# Nanobody mutations against the FAD-binding domain of an Anaeromyxobacter reductase

The target is the PCMH-type FAD-binding domain of UDP-N-acetylenolpyruvoylglucosamine reductase from Anaeromyxobacter sp. The site spans a helix and neighbouring strands and loops, with a hydrophobic centre and charged margins.

Target sequence: RVGGPADLLCRPADGDALSALLRAVRELGVPLSVLGGGANTLVADAGVRGVVLRLPQEFPGESTDGGTLVLSAGAPISRLPARAHAHGLVGMEFLGGIPGTLGGAAAMNAGTRLGEMKDVVTRLELATPDGTGFVPASALGYAYRTCRLPPGAVIARVEVRLHAG

Starting nanobody (VHH, 113 residues): DVQLQASGGGSVQAGGSLRLSCVASQNLFGGSLMGWYRQVPGSQRERVALIKYKVPMYAGSVEGRFTISRDNAKNSIYLQMNNLKPEDSAVYYCRADYRRPYWGQGTQVTVSS

Here is the predicted structure of the unmutated complex.
Amino acid sequence: RVGGPADLLCRPADGDALSALLRAVRELGVPLSVLGGGANTLVADAGVRGVVLRLPQEFPGESTDGGTLVLSAGAPISRLPARAHAHGLVGMEFLGGIPGTLGGAAAMNAGTRLGEMKDVVTRLELATPDGTGFVPASALGYAYRTCRLPPGAVIARVEVRLHAG
Amino acid sequence: DVQLQASGGGSVQAGGSLRLSCVASQNLFGGSLMGWYRQVPGSQRERVALIKYKVPMYAGSVEGRFTISRDNAKNSIYLQMNNLKPEDSAVYYCRADYRRPYWGQGTQVTVSS
């Protein structure tokens, strides 16, 4: 179970709802947590209760175009290789054994000896109180187990480039 | 001063539904935080559901069963309570934060097994 009895849960259905939530949370001045990570939000004292955001496993349906796949940041990591294989794509097997969500993996540049997220991520859709938009991975400053997200941003969707196999 | 009038409580059997309403005496606009709390005797009031603009937020114990909504034209919020359980029995209070907190008088919800 995520959060304690005083925490509130929110499951935004799309990017517009997510941005509206971020605006509301900022105006309320309460901490925001994202299940599975993928956020750069200001969090008050560790004991302060607030809002827990759970992203859906799929925002819109999956899409693919020439080896490119756009997935919800809420997608479980454990299912990503199979979801890619359903589109005839390979390249996410390096995530084997890593727990959590795609958004968390993308934010932390998650990896194993076989690869890391920066090897496949091409763009992130970032949500802020002001709206959503895709940002190229080249602008995110990926380094070992980190990337630079704008303050208050939450990863909504992740675009990866994979290979036919 | 803002006055909040809550209604819609009653008695139902477990598995049943109720719809609570809360009407504000003046226009609070969509930016005010409004919501529902509940209290059983001997306990603190606990948050059930809050709404700011049209963004709903729920306690984990009611998420998926209760739906909060807001009608700004009627200065009202609503709580649709489905699949009610005996542990949902309480006095339900609406609250609005408009410059300061305001509370409605409670409406009793009783769920029998």

Every structure and binding outcome here comes from computation, not experiment. Numbering is sequential along each chain rather than by an antibody scheme.

Initially, binder Leu50, Val55 and Met57 in CDR2 cover the hydrophobic centre, Lys52 and Tyr53 engage target Glu27, and binder Tyr58 pairs with a target strand. Each mutant is compared with the parent, the best design so far.

## 1. Ala59Met

Ala59Met is predicted to be neutral, so the parent stays. Either side chain at this CDR2 position only grazes target Asp7 and Leu8, which suggests that methionine finds little extra surface to bury.

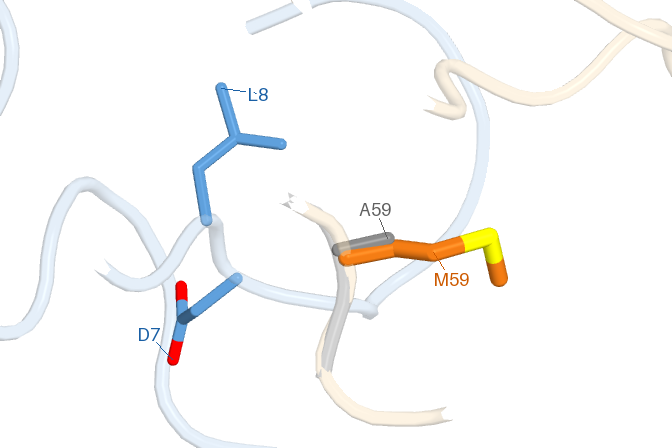
Ala59Met beside target Asp7 and Leu8, with the old binder overlaid on the new pose (old side chain gray, new orange, target blue). Each close-up shows one of several predicted models, with close polar atoms joined by dashes; the text counts only contacts that most of the models share.

## 2. Leu50Ser + Tyr53His + Tyr58Trp

Leu50Ser + Tyr53His + Tyr58Trp is inferior by the score and is dropped. The mutant has no reliable modelled pose. Small, polar serine may sacrifice Leu50's hydrophobic contact with target Leu8, but the three effects cannot be separated.

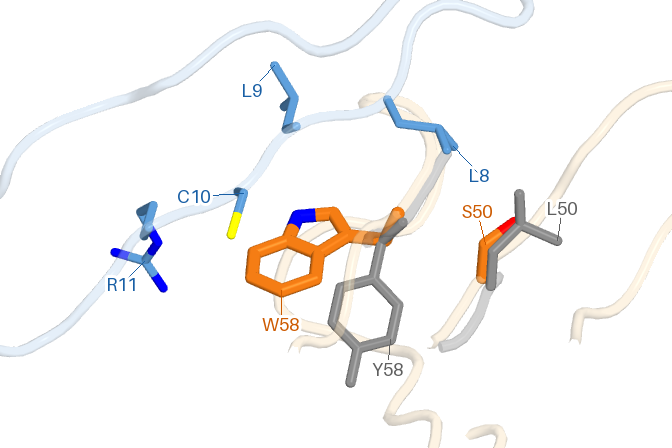
Tyr58Trp and Leu50Ser with target Leu8, Leu9, Cys10 and Arg11.

## 3. Lys52Arg + Tyr53Val

Lys52Arg + Tyr53Val is predicted to weaken binding greatly. In the parent, Lys52 forms a salt bridge and Tyr53 a hydrogen bond with target Glu27. Arginine keeps the charge in a bulkier shape, while valine's side chain cannot hydrogen-bond. Either could matter, as the new pose is uncertain.

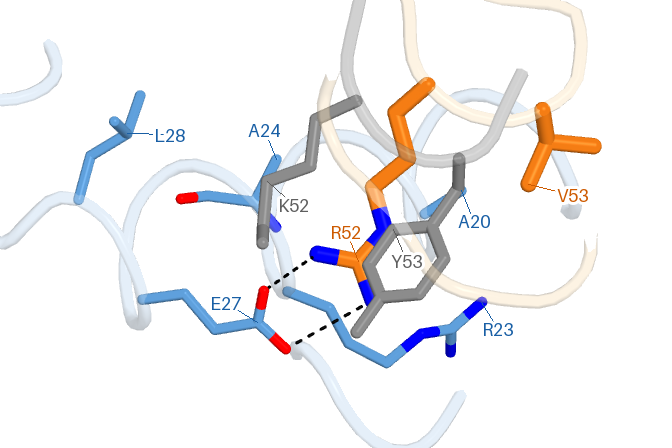
Lys52Arg and Tyr53Val with target Arg23, Ala24, Glu27 and Leu28.

## 4. Leu33Tyr

Leu33Tyr alone is predicted to be strongly deleterious. The CDR1 leucine rests against Leu28 of the target helix. Tyrosine's larger, rigid ring may crowd that spot, although the mutant cannot be placed well enough to confirm this.

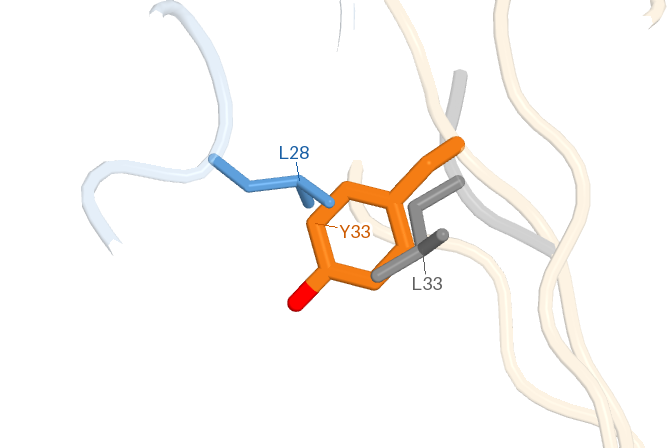
Leu33Tyr beside target Leu28.

## 5. Leu50Met + Lys52Ile + Tyr58Thr

By the score, Leu50Met + Lys52Ile + Tyr58Thr is far inferior. Isoleucine cannot keep the salt bridge to target Glu27, and methionine may fit target Leu8 differently. Without a dependable pose, the cause remains open.

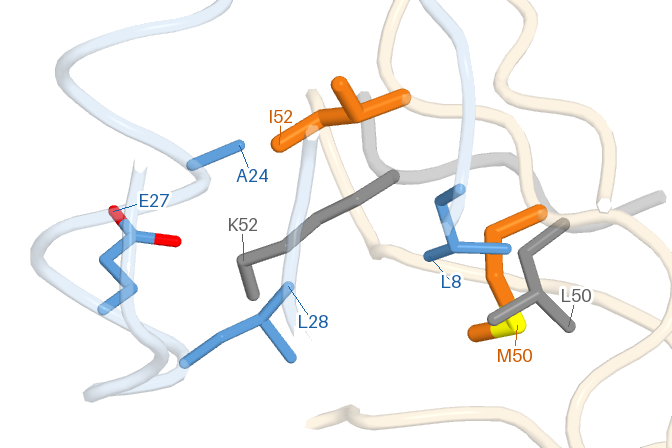
Lys52Ile and Leu50Met with target Leu8, Ala24, Glu27 and Leu28.

## 6. Leu50Phe + Tyr58Leu

Leu50Phe + Tyr58Leu is predicted to weaken binding sharply, and its placement is unresolved. Phenylalanine may be too bulky to replace leucine against target Leu8. Binder Tyr58 bonds to target Leu9 backbone to backbone, which leucine could also do, though the ring may help position that segment.

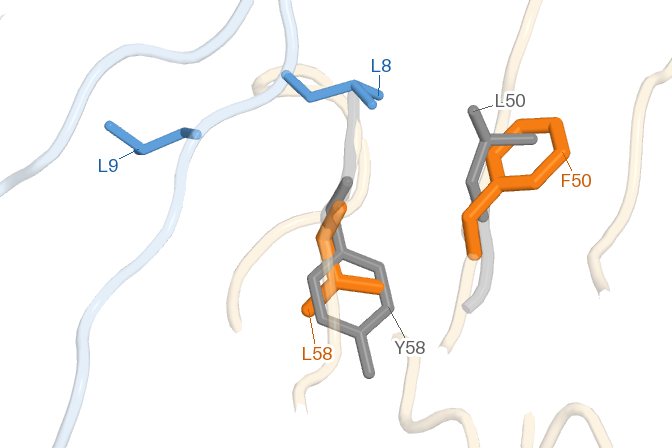
Tyr58Leu and Leu50Phe with target Leu8 and Leu9.

## 7. Phe29Ser + Tyr53Asn + Met57Phe

Phe29Ser + Tyr53Asn + Met57Phe is predicted to be deleterious. Binder position 29 has no stable target contact before or after. Asn53 keeps the hydrogen bond to target Glu27 but loses tyrosine's packing. Where Met57 touches target Leu8 and Cys10, Phe57 reaches Leu8, Leu21, Ala24 and Val51. Wider hydrophobic contact thus does not guarantee a better design.

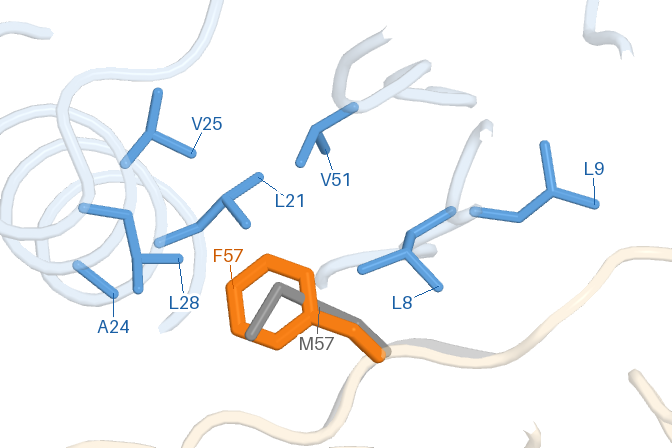
Met57Phe among target Leu8, Leu21, Ala24 and Val51.

## 8. Val55Leu + Ala59Lys

Val55Leu + Ala59Lys is far inferior by the score, with no trustworthy pose. Binder Val55 sits against Ala20 and Leu21 of the target helix, where a longer leucine may not fit. The added charge at binder position 59 could also contribute.

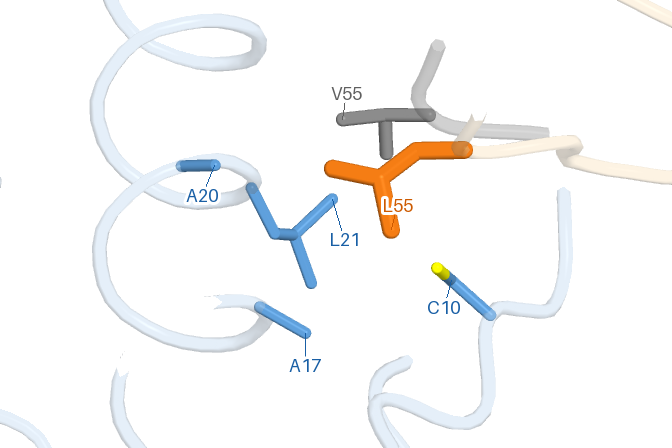
Val55Leu with target Cys10, Ala17, Ala20 and Leu21.

## 9. Leu33Met + Lys52Met

For Leu33Met + Lys52Met, the prediction is much weaker binding. Both original residues touch target Leu28, and the new contacts are uncertain. Methionine mimics lysine's aliphatic stem without its charge, so losing the bridge to target Glu27 is one possible cost.

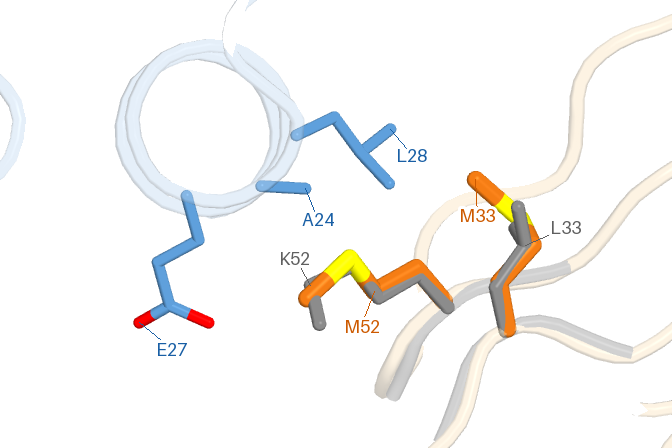
Lys52Met and Leu33Met overlaid on the parent's pose, with target Ala24, Glu27 and Leu28.

## 10. Leu50Thr + Ala59Asp

Leu50Thr + Ala59Asp is predicted to be highly deleterious, leaving the starting design as the parent. Threonine offers target Leu8 less hydrophobic surface, and aspartate may repel target Asp7. Both are inferences, since no clear pose emerges.

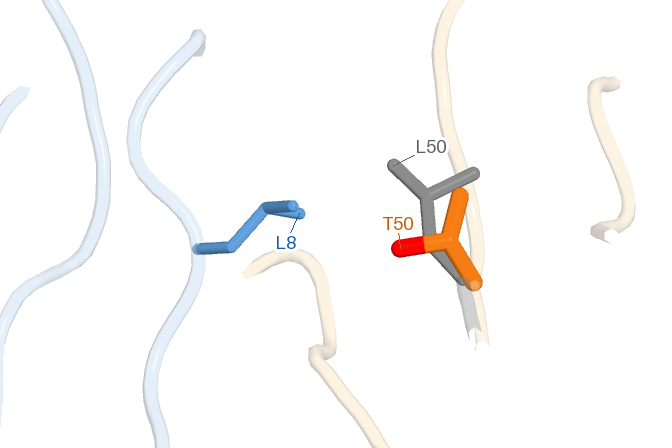
Leu50Thr overlaid on the parent's pose, beside target Leu8.

## 11. Phe29Ser

Phe29Ser is predicted to be beneficial and is carried forward. Neither residue at this CDR1 position contacts the target consistently, so contacts do not explain the gain. The result suggests that mutant 7 suffers from one or both of its other mutations.

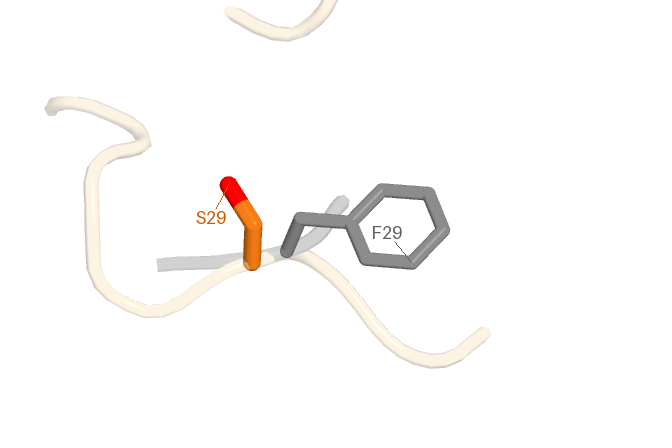
Phe29Ser, with no target residue near enough to draw.

## 12. Leu33Tyr + Tyr53Phe + Tyr58Arg

Against the new parent, Leu33Tyr + Tyr53Phe + Tyr58Arg is far inferior by the score. The parent's Tyr53 lies along target Arg23, Ala24 and Glu27, and phenylalanine lacks the hydroxyl for bonding to Glu27. The new pose is unreliable, but Leu33Tyr, already unfavourable alone, may account for much of the loss.

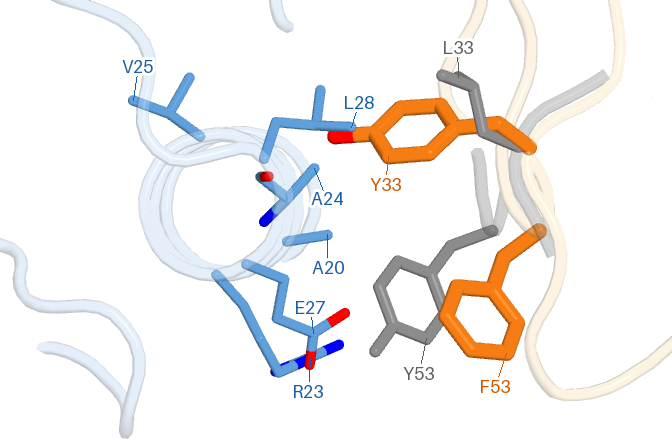
Tyr53Phe and Leu33Tyr overlaid on the parent's pose, with target Arg23, Ala24, Glu27 and Leu28.

## 13. Lys52His + Tyr53Trp

Lys52His + Tyr53Trp is predicted to weaken binding severely and is discarded. Both partners of target Glu27 change, one to a mostly uncharged ring and the other to a bulky indole. These may suit the helix poorly, though the model settles on no firm arrangement.

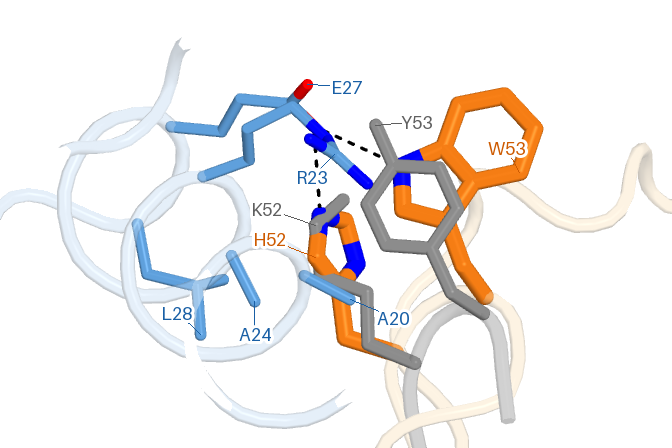
Lys52His and Tyr53Trp with target Arg23, Ala24, Glu27 and Leu28.

## 14. Lys52Asn + Ala59Met

Lys52Asn + Ala59Met is predicted to strengthen binding, and this mutant becomes the parent. Asn52 trades lysine's packing and its salt bridge with target Glu27 for a hydrogen bond to the backbone of target Ala20. Binder Met59 still only skims target Asp7 and Leu8.

The neighbours adjust. Binder Tyr53 leaves target Ala24 and Glu27 and hydrogen-bonds to Arg23, while binder Leu50 and Lys54 gain contacts with target Leu28 and Asp16, respectively. The salt bridge therefore appears replaceable when other contacts compensate. Ala59Met's earlier neutrality points toward Asn52, but that test uses a different parent.

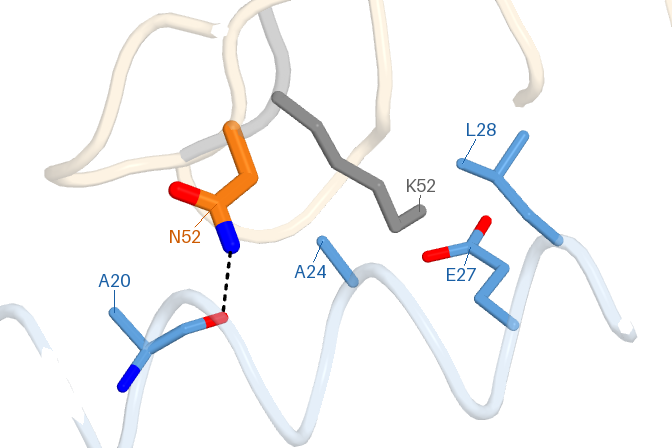
Lys52Asn with target Ala20, Ala24, Glu27 and Leu28.

## 15. Leu33Ala + Asn52Lys + Tyr53His

Leu33Ala + Asn52Lys + Tyr53His is superior by the score and is kept. The pose shifts, and Ala33 gives up leucine's contact with target Leu28. In place of asparagine's bond to the target backbone, the restored Lys52 lies across target Ala24, Glu27 and Leu28 and re-forms the salt bridge. His53 rests on target Arg23, Ala24 and Glu27, hydrogen-bonding to Glu27 instead of Arg23.

Binder Leu50 loses target Leu28, and binder Lys54 loses target Asp16 and Ala17. A smaller residue 33 may let CDR2 settle against the helix, but no single mutation can be credited.

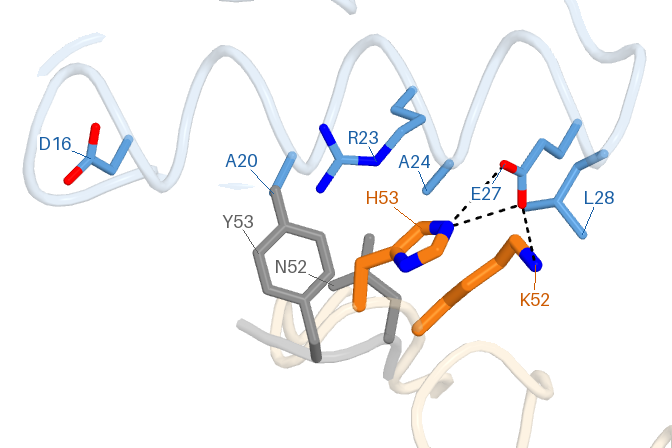
Tyr53His and Asn52Lys with target Ala20, Arg23, Ala24, Glu27 and Leu28.

## The final design and what the target wants

Mutant 15 is the best overall and is far superior to the start by the score. Its net mutations are Phe29Ser + Leu33Ala + Tyr53His + Ala59Met, and its interface is predicted with confidence.

Final sequence: DVQLQASGGGSVQAGGSLRLSCVASQNLSGGSAMGWYRQVPGSQRERVALIKHKVPMYMGSVEGRFTISRDNAKNSIYLQMNNLKPEDSAVYYCRADYRRPYWGQGTQVTVSS

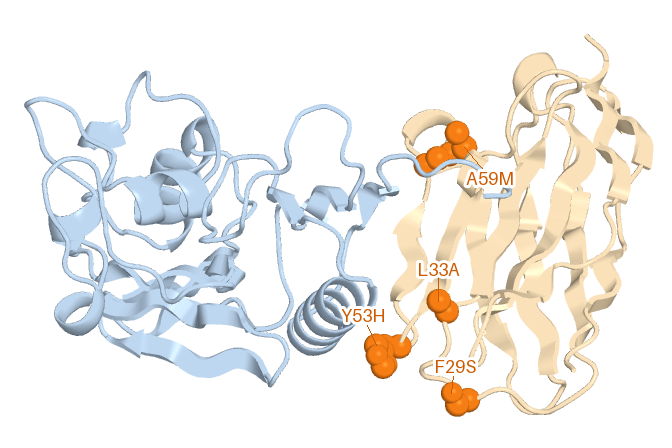
The final complex, with the target pale blue, the binder pale orange and side chains that differ from the start as orange spheres.

The predictions favour an interface carried by CDR2, with moderately sized hydrophobic side chains at its centre. Binder Leu50 covers target Leu8, Val55 covers target Ala20 and Leu21, and Met57 reaches target Leu8, Cys10, Leu21 and Val51. Along the strand, binder Tyr58 pairs with the backbone of target Leu9, framework Arg47 leans on target Leu8, and framework Glu63 forms a salt bridge with target Arg11.

At the helix, the favoured side chains combine packing with polar bonds, as binder Lys52 and His53 do at target Glu27. Asn52 with Tyr53 offers an alternative network. In CDR1, the predictions prefer serine to phenylalanine at 29 and accommodate alanine at 33.

The clearest thing to avoid is tyrosine at binder position 33. Nonpolar replacements at 52 or 53 and the changes tried at 50, 55, 57 and 58 are also disfavoured, although that evidence comes only from combined mutations.